# Fitting a nanobody to an EF1B exchange domain

A methionine on a strand near the target's C-terminus sits at the heart of this site, offering a binder both a greasy side chain to lean on and a backbone to hydrogen-bond with. The target is a Dictyostelium protein containing the guanine nucleotide exchange domain of translation elongation factor EF1B beta/delta, and the binder is a 120-residue nanobody. Nothing here was measured experimentally: structures and binding effects alike are computational predictions.

Target sequence: MHKTSVIFLISPATEETNIQDVEKNIKNIKMDGLTWGEFRKEPLTGKLSRLRALAVVDNKTSVDDLEEKINNMDLVQSVDIEAMSEI

Starting nanobody: EVQLVESGGGLVQAGGSLRLSCAASGFTFSINMMTWYRQAPGKEREWVAAILPNGRTNYADSVKGRFTISRDNSKNTVYLQMNSLKPEDTAVYYCNVKLNVPTLDAESYWGQGTQVTVSS

In silico complex, binder last:
């Protein structure tokens, strides 16, 4: 059974949004087969930052459902999948 | 050695169609997300479309409904079908893959690009 790594690129709701709160909320997502890895704050330009997050999932985890859960968070403006590869 | 080779570009009248291909080698094609970007003269490189290993596709708003990304794992090839072309679609189109996942430091690999020119 193969696992899949996914890198999410997450834009906080506003420039004033505390990115540590975004990270905490995302880490609290629990789904069968999901393991969170490293989170990294990525400066974008000026005051803007994004959060890059590594998830490892197996075939029990719907990546589409996970992406939707992140996208629906109040502290999240948008989420993109930057990379996805089976391991 | 990772190689991505784009082809299928050319000159086309507005409203026309082109199909781009990107032949990939040097990595396991079927397990990686593949992406198309484009760069118009004087502008930054712009994301266009992506196709995930599970077959899901995503598109930039500017091309939704007109462009279709697809892949053929037996040929290690990703395609971009471009319909209803506009002069604003004029650009060099690049194929991309990010490898070295499962780390946040995924390396990006690019082809040399294929020119698409849409005349009015």
């Amino acid at each position: 059974m193969h696992k899949t790594s996914v890198i999410f690129l997450i834009s906080p709701a506003t420039e004033e949004t505390n990115i540590q709160d975004v990270e905490k909320n995302i880490k609290n997502i629990k789904m069968d087969g999901l393991t969170w890895g490293e989170f990294r704050k990525e400066p974008l330009t000026g005051k803007l930052s994004r959060l890059r997050a590594l998830a490892v999932v197996d075939n029990k985890t719907s990546v589409d459902d996970l992406e939707e859960k992140i996208n629906n968070m109040d502290l999240v403006q948008s989420v993109d999948i930057e990379a996805m590869s089976e391991i | 050695e990772v190689q991505l080779v784009e082809s299928g570009g050319g000159l086309v009248q507005a409203g026309g169609s082109l199909r781009l291909s990107c032949a990939a080698s040097g990595f396991t094609f079927s397990i990686n997300m593949m992406t198309w970007y484009r760069q118009a003269p004087g502008k930054e490189r712009e994301w266009v479309a992506a196709i995930l290993p599970n077959g899901r596709t995503n598109y930039a708003d500017s091309v939704k409904g007109r462009f279709t990304i697809s892949r053929d794992n037996s040929k290690n090839t990703v395609y971009l079908q471009m319909n209803s072309l506009k002069p604003e679609d004029t650009a060099v189109y690049y194929c991309n893959v990010k490898l070295n996942v499962p780390t946040l430091d995924a390396e990006s690999y690019w082809g040399q690009g294929t020119q698409v020119t849409v005349s009015s």

Numbering runs sequentially along each chain, with no antibody scheme. That methionine is the target's Met84, and the nanobody's CDR1 and CDR2 loops close around it. CDR2 also reaches the target's Asp64, while CDR3 stretches across the sheet toward its Arg40. Each round makes one or more mutations in the template, the best nanobody so far, and is judged against it.

## Around the target's Met84 and Glu86

Do Pro53Gly, Asn58Ser and Lys98Ala together compromise predicted binding? Yes, they do. In the template, CDR2's Pro53 rests on the target's Met84, CDR3's Lys98 lies against its Glu82 and Ala83, and Asn58 has no lasting contact. Glycine and alanine remove packing surface, a plausible cost, but the variant cannot be placed reliably on the target and no single mutation can be blamed.

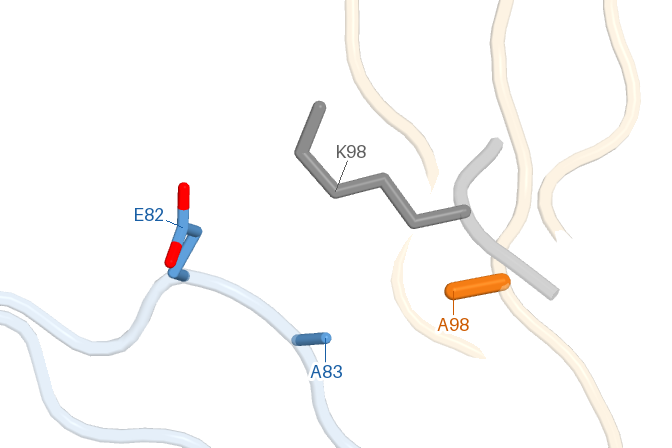
Lys98Ala beside the target's Glu82 and Ala83, with the old side chain gray, the new one orange and target residues blue. In every panel, a dashed line is a polar contact in that particular model; some don't hold up in repeat predictions, and the text doesn't count them.

Is Pro53Lys alone an improvement or a regression in predicted binding? A large regression, with no dependable model of the complex. Proline sets a compact, nonpolar ring against the target's Met84. A long, charged lysine probably suits that greasy neighbor poorly.

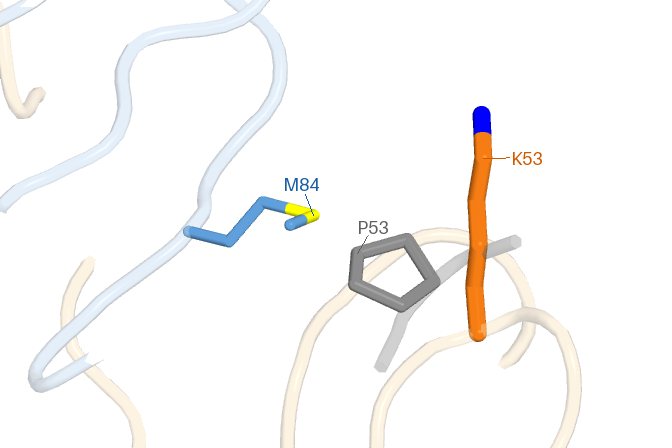
Pro53Lys beside the target's Met84.

What does Ile31Arg do to predicted binding? It improves it, and this variant becomes the template. In CDR1, isoleucine packed against the target's Glu86 and hydrogen-bonded to it through the backbone. Arginine keeps the packing, adds a salt bridge to Glu86 and reaches the target's His2, while the binder's Asn32 settles against the target's Ser85. A long, positive side chain seems a better partner for this acidic spot.

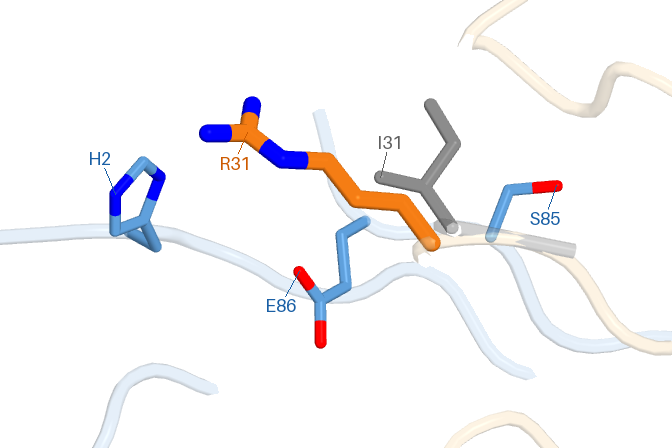
Ile31Arg with the target's His2, Ser85 and Glu86.

## CDR1 and CDR3 across the sheet

Would you expect Arg31His, Met33Trp and Leu104Trp to help the nanobody engage? No, they are predicted to hinder it greatly, leaving its placement uncertain. In the template, CDR1's Met33 lies along the target's Ile81 to Met84 and pairs with the Met84 backbone. CDR3's Leu104 nestles among the target's Ile7, Glu38 to Arg40, and Arg52 to Leu54. Tryptophan may be too bulky for either niche, though losing Arg31 could also matter.

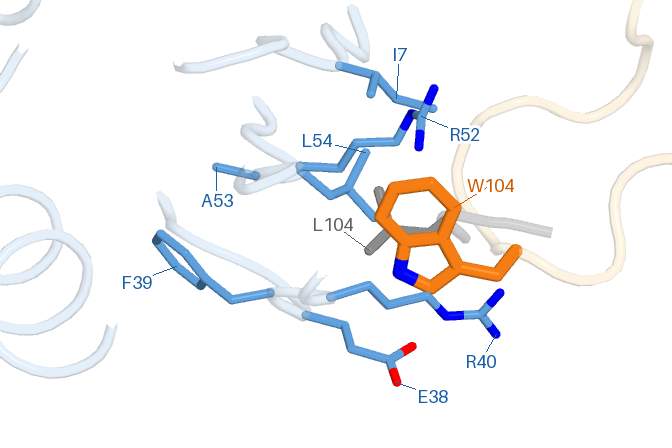
Leu104Trp among the target's Ile7, Glu38, Arg40, Arg52 and Leu54.

Do Asn100Asp, Val101Ile and Leu104Ala, all in CDR3, weaken predicted binding? No, the variant matches the template, which stays. Asp100 loses asparagine's hydrogen bonds to the target's Ser5 and Ser85, and Ala104 gives up most of leucine's packing, though its backbone bonds to the target's Glu38 and Arg52. Ile101, however, now packs on the target's Ser5, Ile7 and Ala83. Gains and losses may simply cancel.

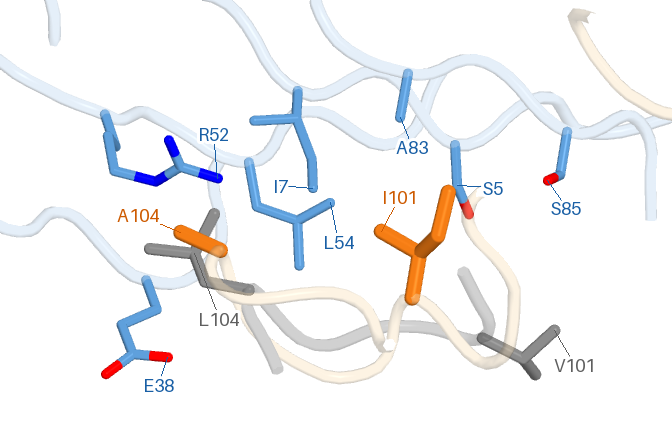
Leu104Ala and Val101Ile with the target's Ser5, Ile7, Glu38, Arg52 and Ala83.

Taken together, are Arg31Tyr, Asn32Tyr and Arg56Leu a step forward or back? A long step back in the prediction, and no trustworthy complex emerges. Tyrosine cannot reproduce Arg31's salt bridge and may be large for Asn32's place beside the target's Ser85. In CDR2, leucine removes the charge that pairs Arg56 with the target's Asp64 and Glu67. Any of these could contribute.

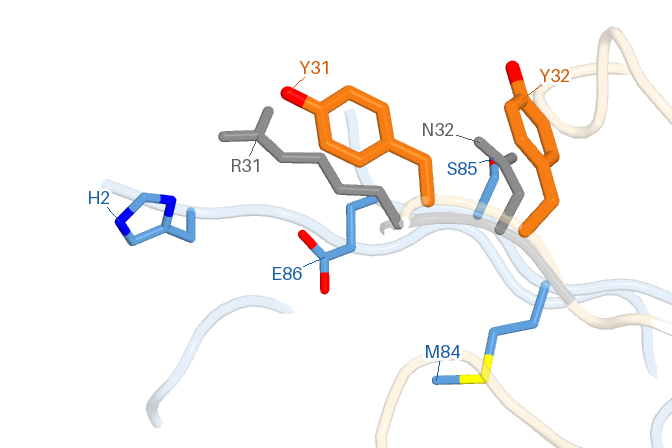
Arg31Tyr and Asn32Tyr near the target's His2, Met84, Ser85 and Glu86.

## The charged patches and their neighbors

How does predicted binding respond to Asn54Gln, Arg56Lys and Asp105Gly? It falls. The binder's Lys56 preserves the salt bridges to the target's Asp64 and Glu67, and its Gln54 gains a hydrogen bond to the target's Glu86. But glycine abolishes the salt bridge from CDR3's Asp105 to the target's Arg40, and Arg31 loses its own to Glu86. The lost charge pairs may outweigh the new bond.

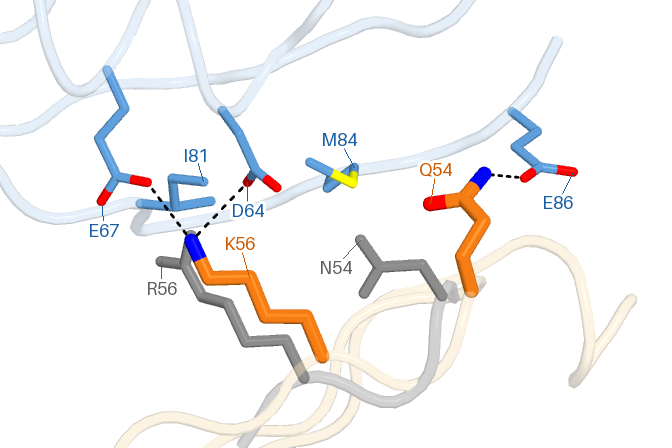
Arg56Lys and Asn54Gln with the target's Asp64, Glu67 and Glu86.

Should Leu52Ile, Arg56Met and Asp105Tyr help the binder take hold? No, they are expected to hinder it severely. The binder's Ile52 touches the target's Met84 as leucine did. Met56 merely rests on the target's Asp64, and Tyr105 on its Arg40 and Arg52, while the binder's Leu104 slips off the target's Ile7 and Phe39. Packing appears to be a poor substitute for salt bridges at these charged patches.

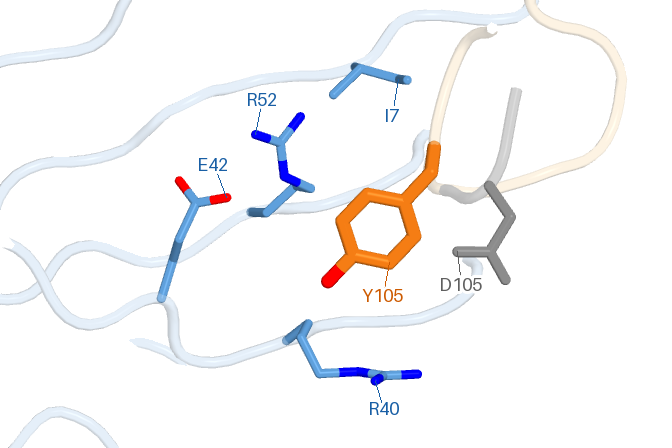
Asp105Tyr near the target's Ile7, Arg40, Glu42 and Arg52.

Is predicted binding compromised by Arg31Lys, Met33Gly and Val101Pro? Yes, badly, and the binder's position becomes uncertain. Lysine keeps the charge at position 31, but glycine strips away the side chain that covers the target's Ile81 to Met84. Val101 only grazes the target in this template, yet proline could reshape CDR3. Losing Met33 is a natural suspect, though it is not tested alone.

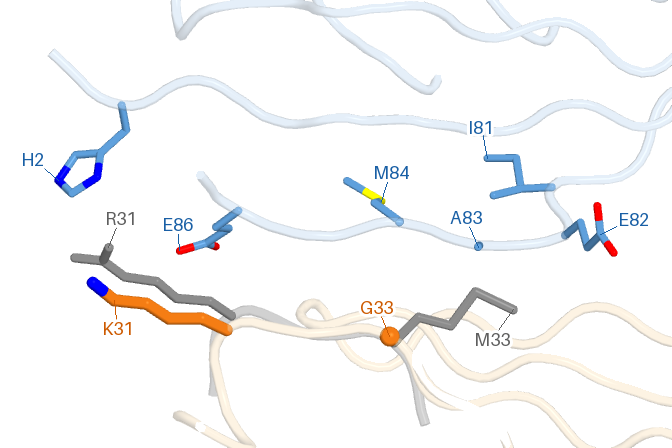
Arg31Lys and Met33Gly along the target's Ile81 to Met84 and Glu86.

Does Leu104Ile on its own count as a gain or a loss? Neither: it is predicted to perform on par, so the template stays. Isoleucine loses touch with the target's Ile7 but keeps the rest of the niche, from Glu38 to Arg40 and from Arg52 to Leu54. The site seems to accept either shape of a medium aliphatic side chain.

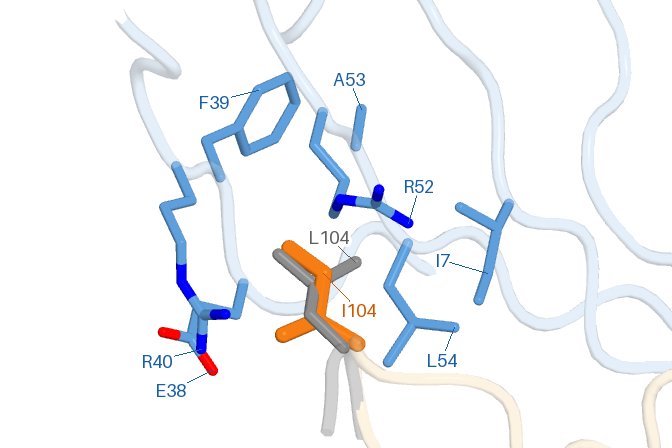
Leu104Ile among the target's Ile7, Glu38 to Arg40, and Arg52 to Leu54.

## The target's C-terminal strand and the sheet beside it

What is the predicted outcome of Asn32His, Lys98Tyr and Pro102Val? An improvement, and all three join the template. Tyr98 keeps lysine's contact with the target's Ala83, and both packs on and hydrogen-bonds to its Glu82. His32 retains the hydrogen bond to the target's Ser85, while Val102 makes only glancing contact.

Nearby, the binder's Val101 gains a backbone bond to the target's Ser5 and packs on its Ala83, perhaps because removing proline lets the loop settle. The credit belongs to the set. Arg31's salt bridge disappears here, so that pairing seems dispensable.

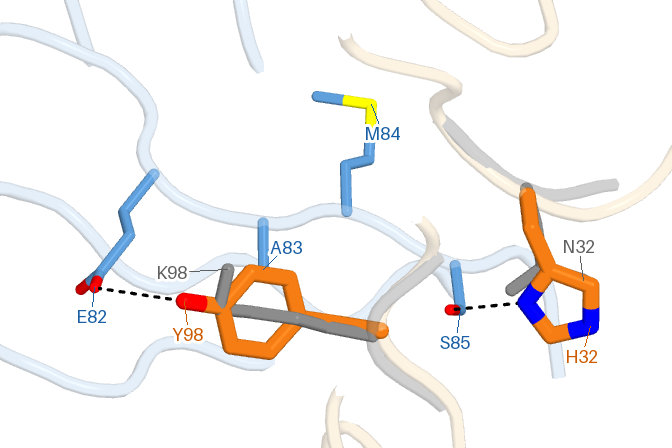
Lys98Tyr and Asn32His along the target's Glu82 to Ser85.

Would you expect Arg56Asn, Val101Phe and Asp105Glu to aid engagement? No, the prediction is much worse. Phe101 touches more of the target, adding Val6, Leu54 and Met84, and Glu105 keeps the salt bridge to the target's Arg40. But Asn56 trades salt bridges for a hydrogen bond to the target's Asp64, and backbone bonds vanish from the binder's Arg31 and Leu104. The larger ring may push the loops out of place, or the lost charge may dominate.

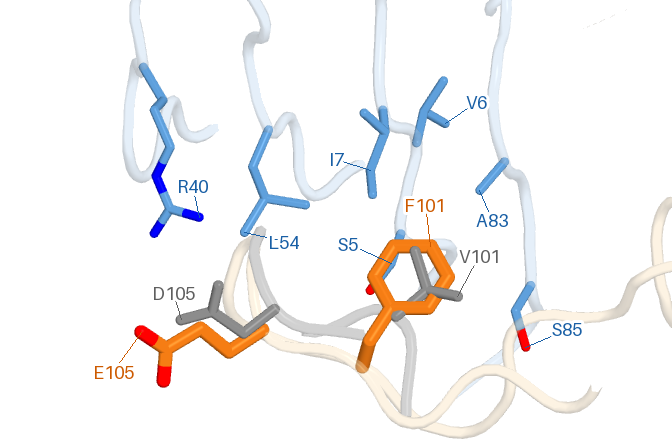
Val101Phe and Asp105Glu with the target's Ser5 to Ile7, Arg40, Leu54 and Ala83.

Do Arg56Tyr, Leu104His and Ala106Tyr undermine predicted binding? Yes, heavily, and no reliable complex is modelled. Tyr56 gives up the positive charge facing the target's Asp64 and Glu67. His104 brings a polar ring to a niche that held leucine, and Tyr106 adds bulk where alanine just brushed the target's Ile7. Their effects cannot be separated.

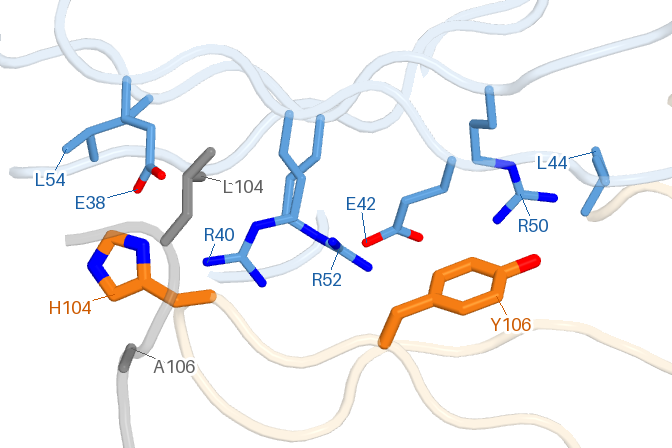
Leu104His and Ala106Tyr near the target's Glu38, Arg40, Arg52 and Leu54.

Is Pro53Ile an advance or a setback? Neither, as predicted binding is about level, and proline stays. Isoleucine keeps the packing on the target's Met84 and Glu86 and adds Ser85. Set beside the lysine result, this suggests that nonpolar character matters more here than the proline ring itself.

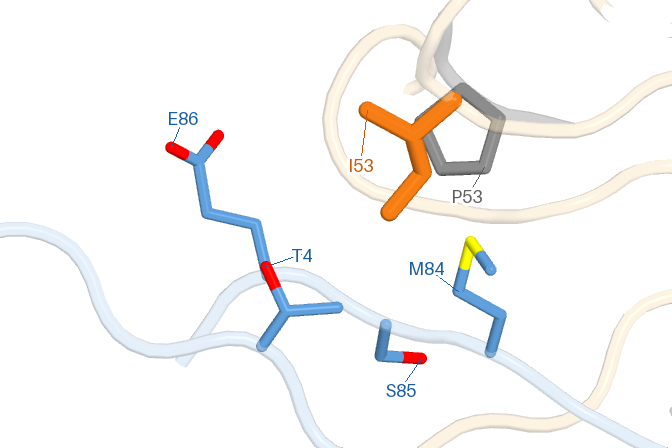
Pro53Ile beside the target's Met84, Ser85 and Glu86.

Where do His32Tyr, Met33Tyr and Pro53Lys leave predicted binding? Far lower, with the binder's placement unresolved. The mutations alter the hydrogen-bond partner of the target's Ser85 and side chains that flank its Met84. Pro53Lys was very costly alone in an earlier template and could explain this by itself, so we learn little about the tyrosines.

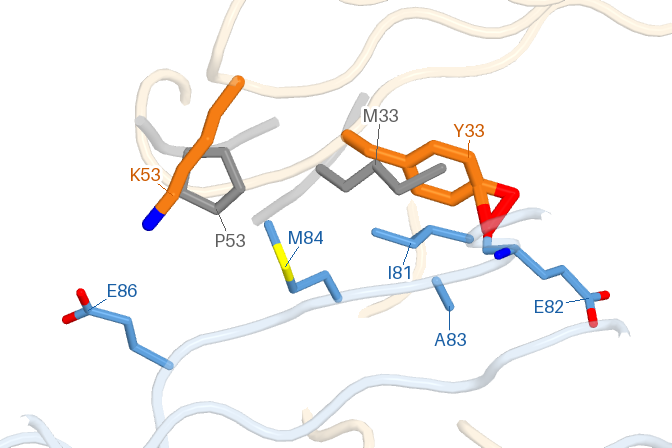
Met33Tyr and Pro53Lys along the target's Ile81 to Met84 and Glu86.

## The Arg40 face of the target, and CDR2

Should Arg31Asn, Leu104Val and Asp105Lys help the nanobody engage? No, they are predicted to hinder it. Asn31 keeps the backbone bond and packing with the target's Glu86, and Val104 still occupies most of its niche. Lys105, however, puts a positive charge beside the target's Arg40, where aspartate formed a salt bridge. Repulsion is the likeliest explanation.

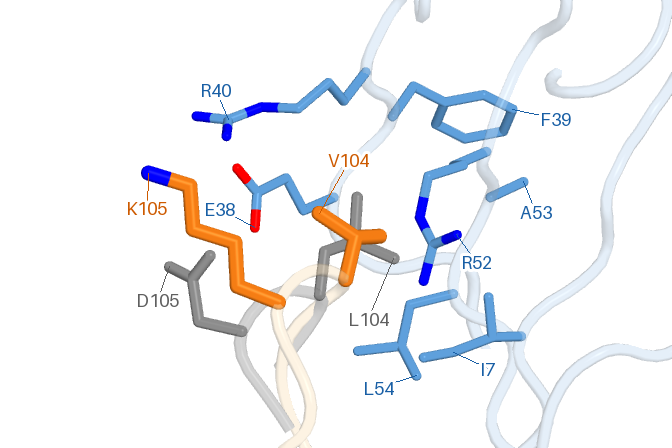
Leu104Val and Asp105Lys near the target's Glu38, Arg40, Arg52 and Leu54.

Do Leu52Ala, Thr103Ser and Leu104Ile compromise predicted binding? No, they improve it, and this variant becomes the template. The binder's Ala52 still touches the target's Met84, and Ser103, like threonine, hardly meets the target. Ile104 exchanges the target's Ile7 and Phe39 for its Ala53 and keeps the backbone bond to its Arg52.

The binder's Val101 and Val102 gain packing on the target's Val6 and Ile87, respectively. Leu104Ile was neutral alone in an earlier template, so the smaller side chains may allow a closer fit, but no variant isolates them.

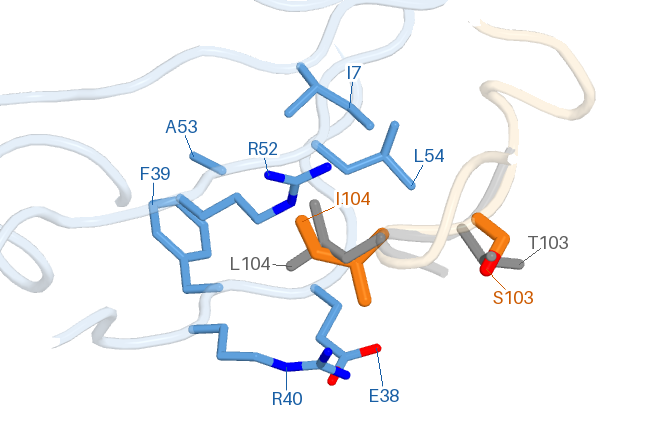
Leu104Ile and Thr103Ser with the target's Ile7, Glu38, Arg40, and Arg52 to Leu54.

Is Asn58Ser by itself an improvement or a regression? Neither: the prediction holds steady, and asparagine stays. Neither side chain keeps a stable contact with the target. This hints that the first round's loss came from Pro53Gly, Lys98Ala or both.

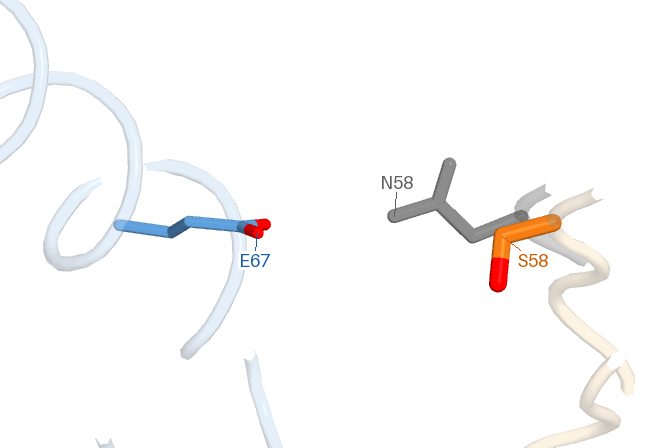
Asn58Ser near the target's Glu67.

## What this target wants

The best design carries Ile31Arg, Asn32His, Leu52Ala, Lys98Tyr, Pro102Val, Thr103Ser and Leu104Ile. Its interface is modelled with confidence, and it is predicted to bind far better than the starting nanobody.

Final nanobody: EVQLVESGGGLVQAGGSLRLSCAASGFTFSRHMMTWYRQAPGKEREWVAAIAPNGRTNYADSVKGRFTISRDNSKNTVYLQMNSLKPEDTAVYYCNVYLNVVSIDAESYWGQGTQVTVSS

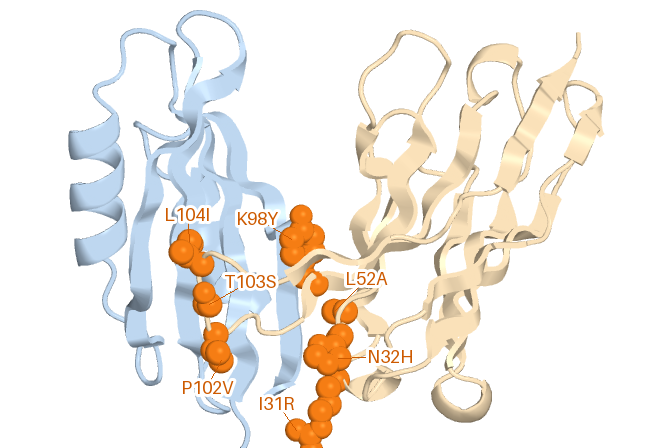
The final complex, with the target pale blue, the binder pale orange and the side chains that differ from the start as orange spheres.

The predictions favor a binder that follows the target's strand from Ile81 to Ile87. The binder's Met33 packs along it and pairs with the Met84 backbone, with Arg31 against the target's Glu86, His32 bonding to its Ser85 and Tyr98 to its Glu82. Beside the target's Met84, they favor nonpolar side chains: proline or isoleucine at binder position 53, and as little as alanine at 52.

In CDR3, they favor modest aliphatic residues, with valines at 101 and 102 and isoleucine or leucine at 104, backed by backbone bonds to the target's Ser5 and Arg52. On the flanks they favor complementary charges: a positive residue at binder position 56 for the target's Asp64, and an acidic one at 105 for its Arg40.

The clearest thing to avoid is lysine at binder position 53. Predicted binding also falls in every variant that replaces Met33, removes the charge at 56, removes or reverses it at 105, or puts an aromatic ring at 101 or 104, although those mutations always come with others.